# Substitutions in an antibody Fv directed at a BolA family protein

The target is a BolA family transcriptional regulator from Alphaproteobacteria, or possibly one domain of it.

Target sequence: MNRIERIKKILFADFEPSRLDLKDHSFKHSGHNNFDGTGMTHLYLQIKSDKFKGKKLIEIHKMINSSIKIEYENGLHSLEIKIINY

Starting Fv: VH: QVQLQQSGPRLVRPSQTLSLTCAISGDSSESSLSALSWIRQSPSRGLEWLGRTLPESRGNDDYAVSVKSRITVNPDTSRNQFTLQLNSVTPEDTALYYCARMVRDDSDDGKRKFYWGQGTLVTVSS VL: QSALTQPASVSGSPGQSITISCTGTSSNIGIFDSVSWYQQHPDKAPKVLLYEVSRRPSGVSSRFSGSKSGNTASLTISGLQAEDQADYHCSSRASNNARVFGGGTKLTVL

Predicted complex (target, then binder):
């Protein structure tokens, strides 16, 4: 199971999102900071969840990053997050 | 074809524990996440959601406030089934009990599939 | 007493459109986008018609549509058919991550 599939499973279980899209943007960083554009190191997330309702954006980002902490420990460099309909 | 088959007692005495089992059969090769739920229905209260388990993330299980102190929903993935346990029943727990399964298919634009058991009428009476 | 309010009954003639309302509060329908609608024929389990306010599972006719405004969700059935005669229920996520149901609406097709 690749990193995108693992993250989707985690986010589905933790947030039950109505919208979930996760894109690999690692190719945009080939040749930068010793990245070769592979390894799913740079991801772009779009997510909508009722569990985010009534929460500040910074809290939502903390919740998402906490859920996937293991991936940062295992090679994820960055996750850009778009909260749909915030 | 996925089917949910319910089993369990149809008569339970007040103060006892109501236990029902829902067995899932058919295509189990899906790689999608699922949620497993129990819902009950009575003439006086209509439909009532009781609880839900997420087998992949048990920390996110949720239960209705009205039964939260008395209920457990347990998955048994090795037997492809899940159970309802409702403790300390009273006649007010008399209802038609349904199990339900929701599946999210990542390969099908995130659309959800819904499956319901046939229903089990449980009477709580002396 | 149901957490969501539905009319007890509605009626319509074949070919007409009807709308069934489901009114909650700012703590359920108002804040959450997790409204579902169910059709239930006599002696059968409920069938999901809509989830997430307006999304249809595969195999559900496009004659069924959903929306919400404020604390009220609506199910619209267009082109009524005799087999649409059934009970209709709504549900929503509530603040404690529970689901709550409406009292149900009996649809009669005359």
């Amino acid at each position: 199971m690749n990193r995108i599939e693992r993250i989707k499973k985690i986010l589905f279980a933790d947030f039950e999102p109505s919208r979930l899209d996760l894109k690999d943007h690692s190719f945009k960083h080939s040749g930068h900071n010793n990245f070769d554009g592979t390894g799913m190191t740079h991801l772009y997330l779009q997510i909508k969840s009722d569990k985010f309702k009534g929460k500040k954006l910074i809290e939502i980002h903390k919740m998402i990053n906490s859920s996937i902490k293991i991936e940062y420990e295992n090679g994820l460099h960055s996750l850009e997050i778009k909260i749909i309909n915030y | 074809q996925v089917q949910l088959q319910q089993s369990g007692p149809r008569l339970v005495r007040p103060s006892q524990t109501l236990s029902l089992t829902c067995a899932i059969s058919g295509d189990s090769s899906e790689s999608s996440l699922s949620a497993l739920s129990w819902i009950r229905q009575s003439p006086s209260r209509g439909l009532e959601w009781l609880g839900r388990t997420l087998p992949e993330s048990r920390g996110n299980d949720d239960y209705a406030v009205s039964v939260k102190s008395r209920i457990t929903v347990n998955p048994d993935t090795s037997r492809n089934q899940f159970t309802l346990q409702l403790n300390s029943v009273t006649p007010e727990d008399t209802a038609l009990y349904y199990c339900a399964r929701m599946v999210r298919d990542d390969s099908d634009d995130g659309k959800r599939k819904f499956y319901w058991g046939q229903g089990t009428l449980v009477t709580v009476s002396s | 007493q149901s957490a969501l309010t539905q009319p007890a009954s509605v009626s319509g003639s074949p070919g007409q459109s009807i709308t069934i309302s489901c009114t909650g509060t700012s703590s359920n329908i108002g804040i959450f986008d997790s409204v579902s609608w169910y059709q239930q024929h006599p002696d059968k389990a409920p069938k999901v018609l809509l989830y997430e306010v307006s999304r249809r599972p595969s195999g559900v006719s496009s004659r069924f549509s959903g929306s919400k405004s404020g604390n009220t969700a609506s199910l619209t059935i267009s082109g009524l058919q005799a087999e649409d005669q059934a009970d209709y229920h709504c549900s929503s996520r509530a603040s404690n991550n529970a689901r709550v149901f409406g009292g149900g609406t009996k649809l009669t097709v005359l």

The site runs from a helix bearing Phe12, Ala13 and Asp14, through a loop at Glu16 and Pro17, into a strand beginning at Ser18. It also takes in a charged patch around Asp50 and Lys53. Binder residues are marked VH or VL, and unmarked residues belong to the target. Numbering is sequential along each chain and follows no antibody scheme. All structures and changes in binding are computed, and none has been checked by experiment.

Each candidate is built on, and compared with, the best design so far, called the incumbent.

1. With VL S34A, the Fv is predicted to bind far less tightly than the starting design. In CDR-L1, VL Ser34 hydrogen-bonds to Asp50 through both its backbone and its side chain. Alanine lacks the hydroxyl, which may account for the loss, although the candidate yields no reliable pose to inspect. The starting design remains the incumbent.

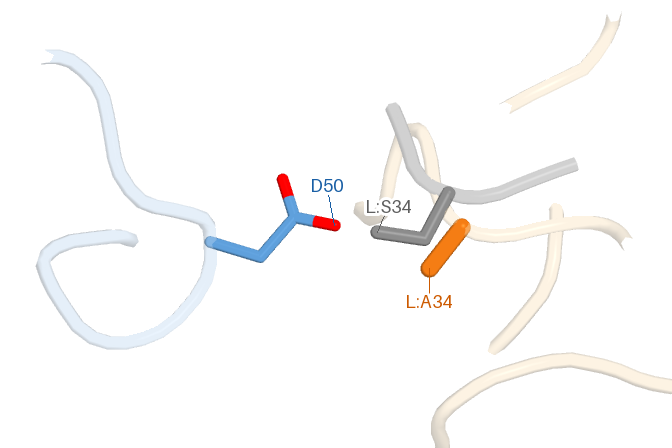
VL S34A is shown beside Asp50, with the old side chain gray, the new one orange and the target residue blue. Here and below, any dashes link polar atoms that lie close in one sampled model; the text counts only contacts that most of the models share.

2. Under VL F32L and VL D33G, predicted affinity falls sharply, and neither is kept. VL Phe32 rests against Asp50 and Lys53, while VL Asp33 forms salt bridges with Lys48 and Lys53. The candidate cannot be placed with confidence. Losing the ring, losing the charge or loosening the loop with glycine could each contribute.

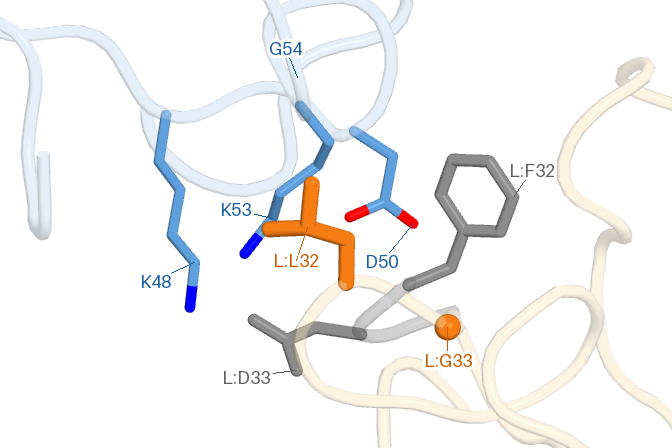
VL F32L and VL D33G are laid onto the earlier pose near Lys48, Asp50 and Lys53.

3. VH R112E with VH F114H is expected to impair binding severely, so the incumbent stands. In CDR-H3, VH Arg112 donates a hydrogen bond to the backbone of Pro17, whereas VH Phe114 has no stable target contact. Glutamate cannot donate that bond, but the histidine might also disturb the loop, and no dependable structure emerges.

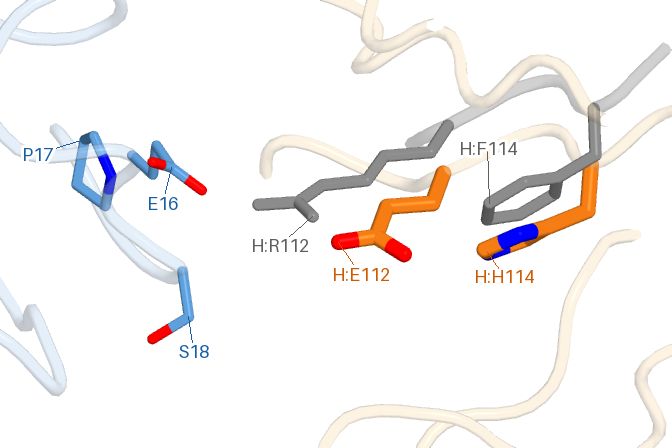
VH R112E and VH F114H are shown with Glu16, Pro17 and Ser18.

4. The candidate carrying VL I31D and VL R93K forms a far weaker predicted complex and is set aside. In the incumbent, VL Ile31 lies against Lys53, and VL Arg93 of CDR-L3 pairs with both Glu16 and Asp50. Lysine may span these carboxylates less well than the broad guanidinium group does, but the new pose is uncertain and the substitutions cannot be separated.

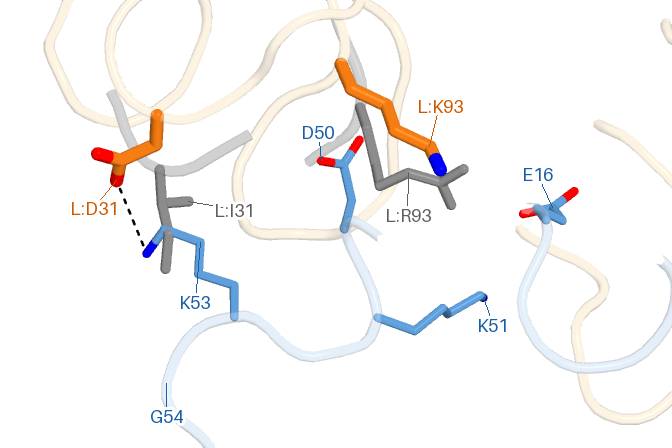
VL I31D and VL R93K are shown with Glu16, Asp50, Lys51 and Lys53.

5. Under VH R104F, computed affinity goes up. The CDR-H3 arginine contacts Phe12 and hydrogen-bonds to the Pro17 backbone. Phenylalanine gives up that bond but packs across Phe12, Ser18, Arg19 and Leu20, and VH Asp106 gains a salt bridge to Lys8. A flat, nonpolar ring appears to suit this surface between helix and strand. The candidate becomes the incumbent.

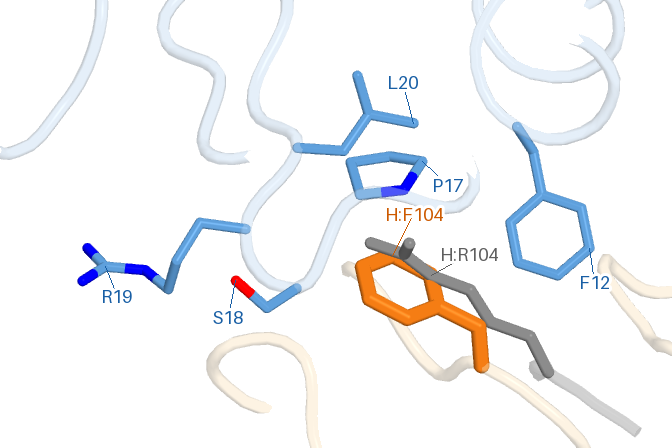
VH R104F is shown with Phe12 and the stretch from Pro17 to Leu20.

6. VH S57L probably makes little difference to modelled binding and is not retained. The CDR-H2 serine only grazes Ala13, and leucine packs against it. Contact with so small a side chain may bury too little surface to matter.

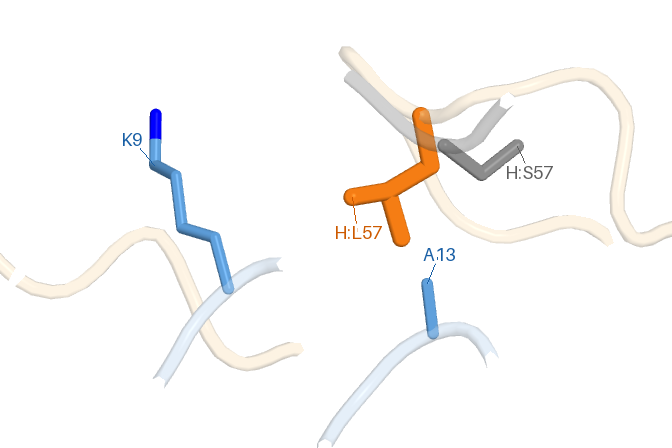
VH S57L is shown with Lys9 and Ala13.

7. The VH G110V candidate is predicted to bind about as tightly as the incumbent, which stays. The CDR-H3 glycine scarcely reaches Ser18, while valine contacts Phe12, Ser18, Arg19 and Leu20. However, VH Leu33 parts from Lys9, and VH Leu54 and VH Met102 part from Phe12. The new packing seems merely to replace the old.

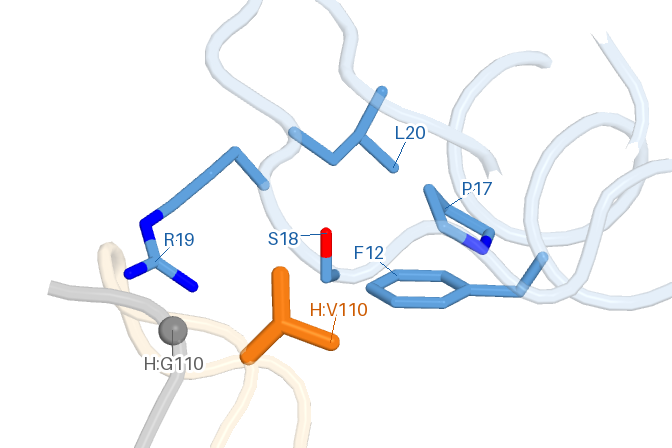
VH G110V is shown with Phe12 and the stretch from Pro17 to Leu20.

8. Under VL I31F, predicted affinity drops steeply, and the isoleucine is retained. Both side chains pack against Lys53, and the candidate even adds a salt bridge from VL Arg99 to Glu16. The contacts do not explain the loss.

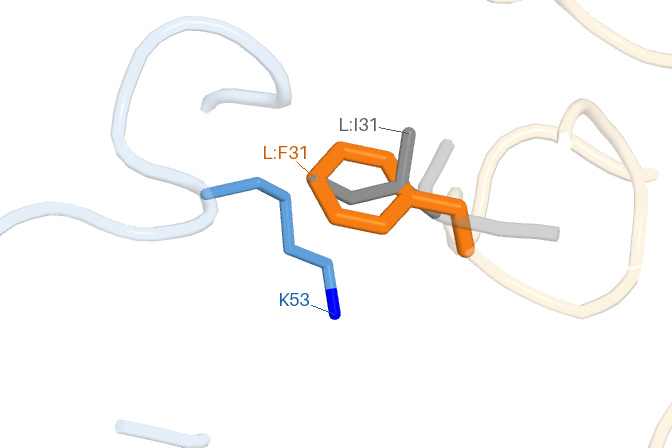
VL I31F is shown beside Lys53.

9. VH D106E with VL E52T is expected to leave binding much as it is, and the pair is not adopted. VH Asp106 has a salt bridge to Lys8, which the longer glutamate exchanges for packing against Lys9. In CDR-L2, VL Glu52 rests on Ser18, which threonine only brushes. These contacts may count for little here, or the effects may offset each other.

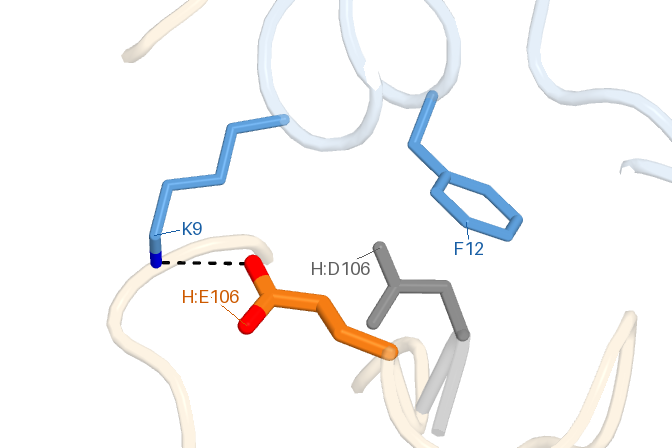
VH D106E is shown near Lys9 and Phe12, with the old binder laid onto the new pose.

10. With VH S34G, the modelled complex is less tight than the incumbent's, so the serine stays. This CDR-H1 residue makes only marginal contact with Phe12, and glycine makes no lasting contact. VH Leu33 loses Lys9 and Phe12, and VH Leu54 loses Phe12, although VH Ser57 gains contacts with Ala13 and Asp14. VH Ser34 may therefore help position the residues that cover the helix.

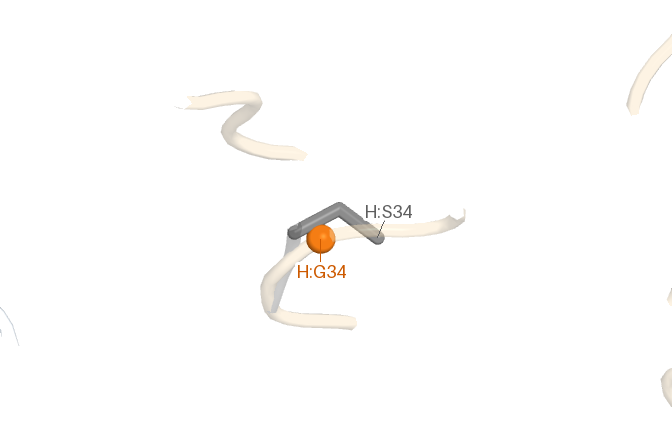
VH S34G is shown with the old binder laid onto the new pose and no target residue close enough to draw.

11. Under VL S34L, computed affinity goes far down, and the incumbent is unchanged. VL Ser34 bonds to Asp50 through its backbone in the incumbent, while the candidate has no trustworthy pose. Since alanine also fares badly, the position seems to favor a side chain that is both small and polar.

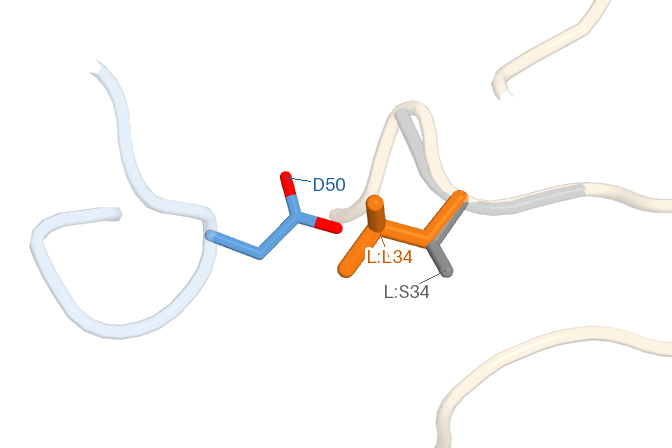
VL S34L is laid onto the earlier pose beside Asp50.

12. VL D33N is predicted to impair binding and is discarded. Asparagine keeps its backbone hydrogen bond to Asp50 but lacks the aspartate's salt bridges to Lys48 and Lys53. VL Arg93 also loses its hold on Asp50, while VH Asn60 gains a bond to the Ala13 backbone. Because the side chains are so alike in shape, the negative charge appears useful despite its closeness to Asp50.

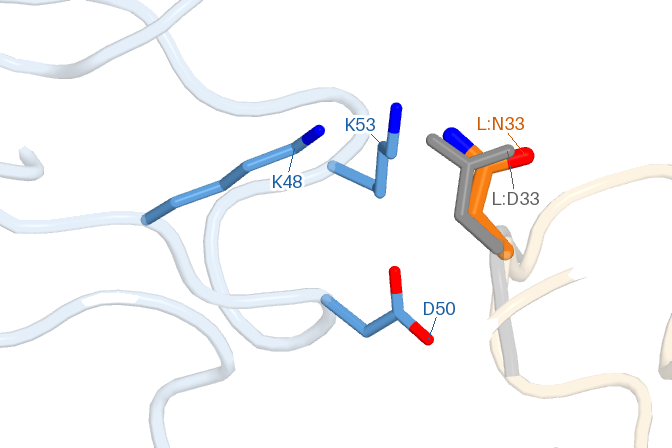
VL D33N is shown with Lys48, Asp50 and Lys53.

13. The VH S107N candidate is predicted to bind far more tightly than the incumbent and replaces it. The CDR-H3 serine has no persistent contact, and asparagine only just reaches Lys8. Elsewhere, VH Arg58 now packs against Ile10 and Ala13, and VH Phe104 against Pro17. The benefit may be indirect, perhaps arising from a loop shape that seats the Fv better.

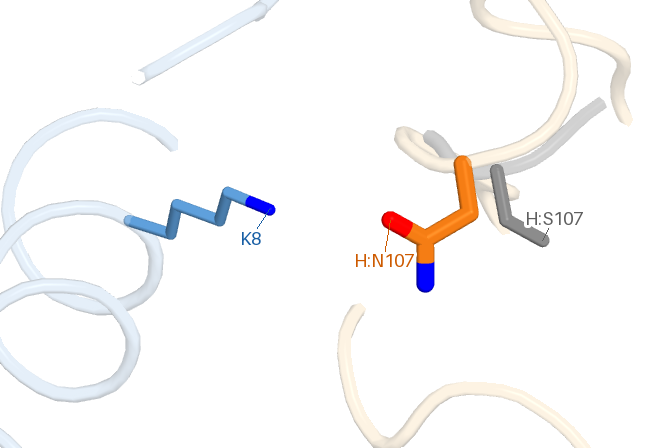
VH S107N is shown beside Lys8.

14. Under VH S29I and VH L54F, predicted affinity rises, and both pass into the incumbent. Neither residue at VH position 29 holds a target contact. In CDR-H2, VH Leu54 covers Phe12 and Ala13, and phenylalanine extends this to Glu16. VH Glu30 gains a bond from its backbone to Lys9, VH Leu33 reaches Lys8, and VH Arg58 shifts from Ala13 to Asp14. Meanwhile, VH Arg52 stops packing against Glu16, and VL Asp33 loses its bridge to Lys48. The larger ring is a plausible contributor, but neither substitution is tested alone.

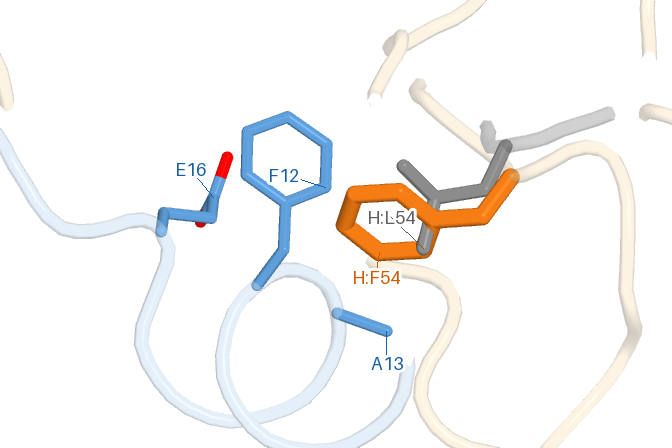
VH L54F is shown with Phe12, Ala13 and Glu16.

15. VH E56W with VH D109E probably has little effect on computed binding, and neither is carried forward. VH Glu56 forms a salt bridge with Lys9, whereas tryptophan bonds to the Lys9 backbone and packs against Lys9 and Phe12. The salt bridge from VH Asp109 to Arg19 gives way to a hydrogen bond from the glutamate's backbone, and VH Glu30 loses its bond to Lys9. The new contacts may roughly repay the lost charge pairs.

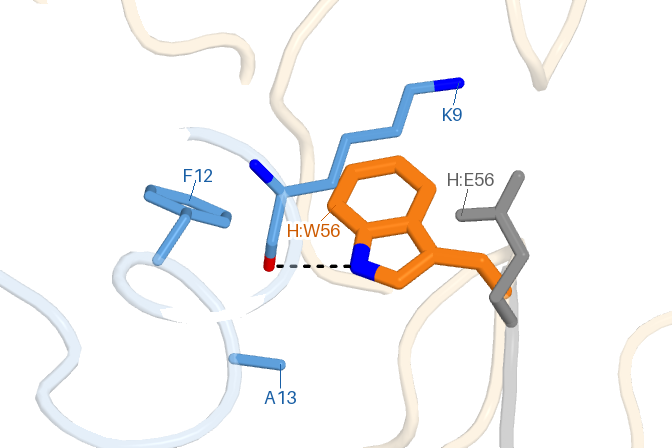
VH E56W is shown with Lys9, Phe12 and Ala13.

16. With VL N97R, the predicted complex is about as tight as that of the incumbent, which is kept. The CDR-L3 asparagine lightly touches Lys51. Arginine finds no stable partner, and VL Asn96 packs against Lys51 instead, suggesting that VL position 97 is peripheral.

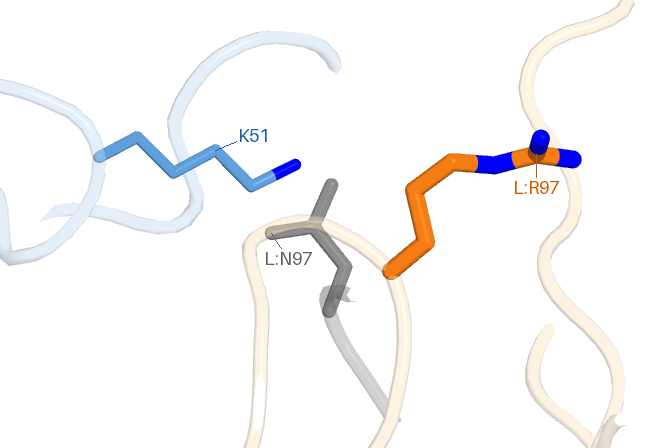
VL N97R is shown near Lys51.

The best design overall is candidate 14, which carries VH S29I, L54F, R104F and S107N with an unchanged VL. It is predicted to bind far more tightly than the starting Fv, and its interface is modelled with confidence.

Final Fv: VH: QVQLQQSGPRLVRPSQTLSLTCAISGDSIESSLSALSWIRQSPSRGLEWLGRTFPESRGNDDYAVSVKSRITVNPDTSRNQFTLQLNSVTPEDTALYYCARMVFDDNDDGKRKFYWGQGTLVTVSS VL: QSALTQPASVSGSPGQSITISCTGTSSNIGIFDSVSWYQQHPDKAPKVLLYEVSRRPSGVSSRFSGSKSGNTASLTISGLQAEDQADYHCSSRASNNARVFGGGTKLTVL

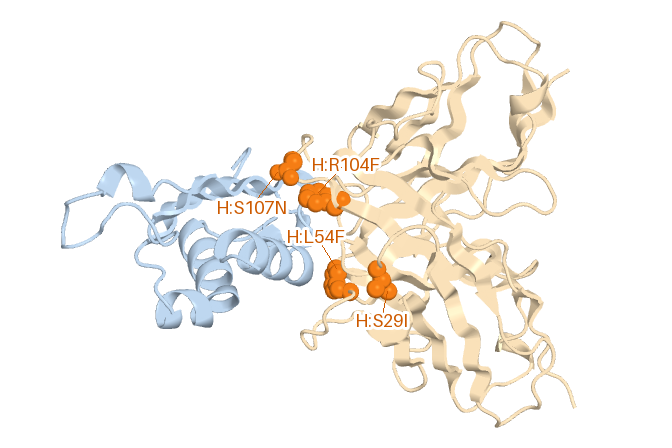
The final complex is shown with the target pale blue, the binder pale orange and the side chains that differ from the start as orange spheres.

Against this target, the predictions favor a nonpolar cluster around Phe12, formed by VH Leu33, VH Phe54, VH Met102 and VH Phe104. The case for an aromatic ring is clearest at VH position 104, since VH Phe54 is tested only alongside VH Ile29. Asparagine at VH position 107 and serine at VH position 34 are also favored, apparently for indirect support. Around the cluster, VH Arg112 bonds to the Pro17 backbone, acidic VH residues meet Lys8, Lys9 and Arg19, and VH Arg52 and VL Arg93 pair with Glu16.

At Asp50 and Lys53, the predictions favor keeping CDR-L1 intact, with an aliphatic VL Ile31, a negatively charged VL Asp33 and a small, polar VL Ser34. Replacing VL Phe32, VL Arg93 or VH Arg112 also looks risky, although that evidence comes only from paired substitutions. Added bulk brings no predicted advantage where it displaces existing packing or comes in place of the residue's own salt bridge.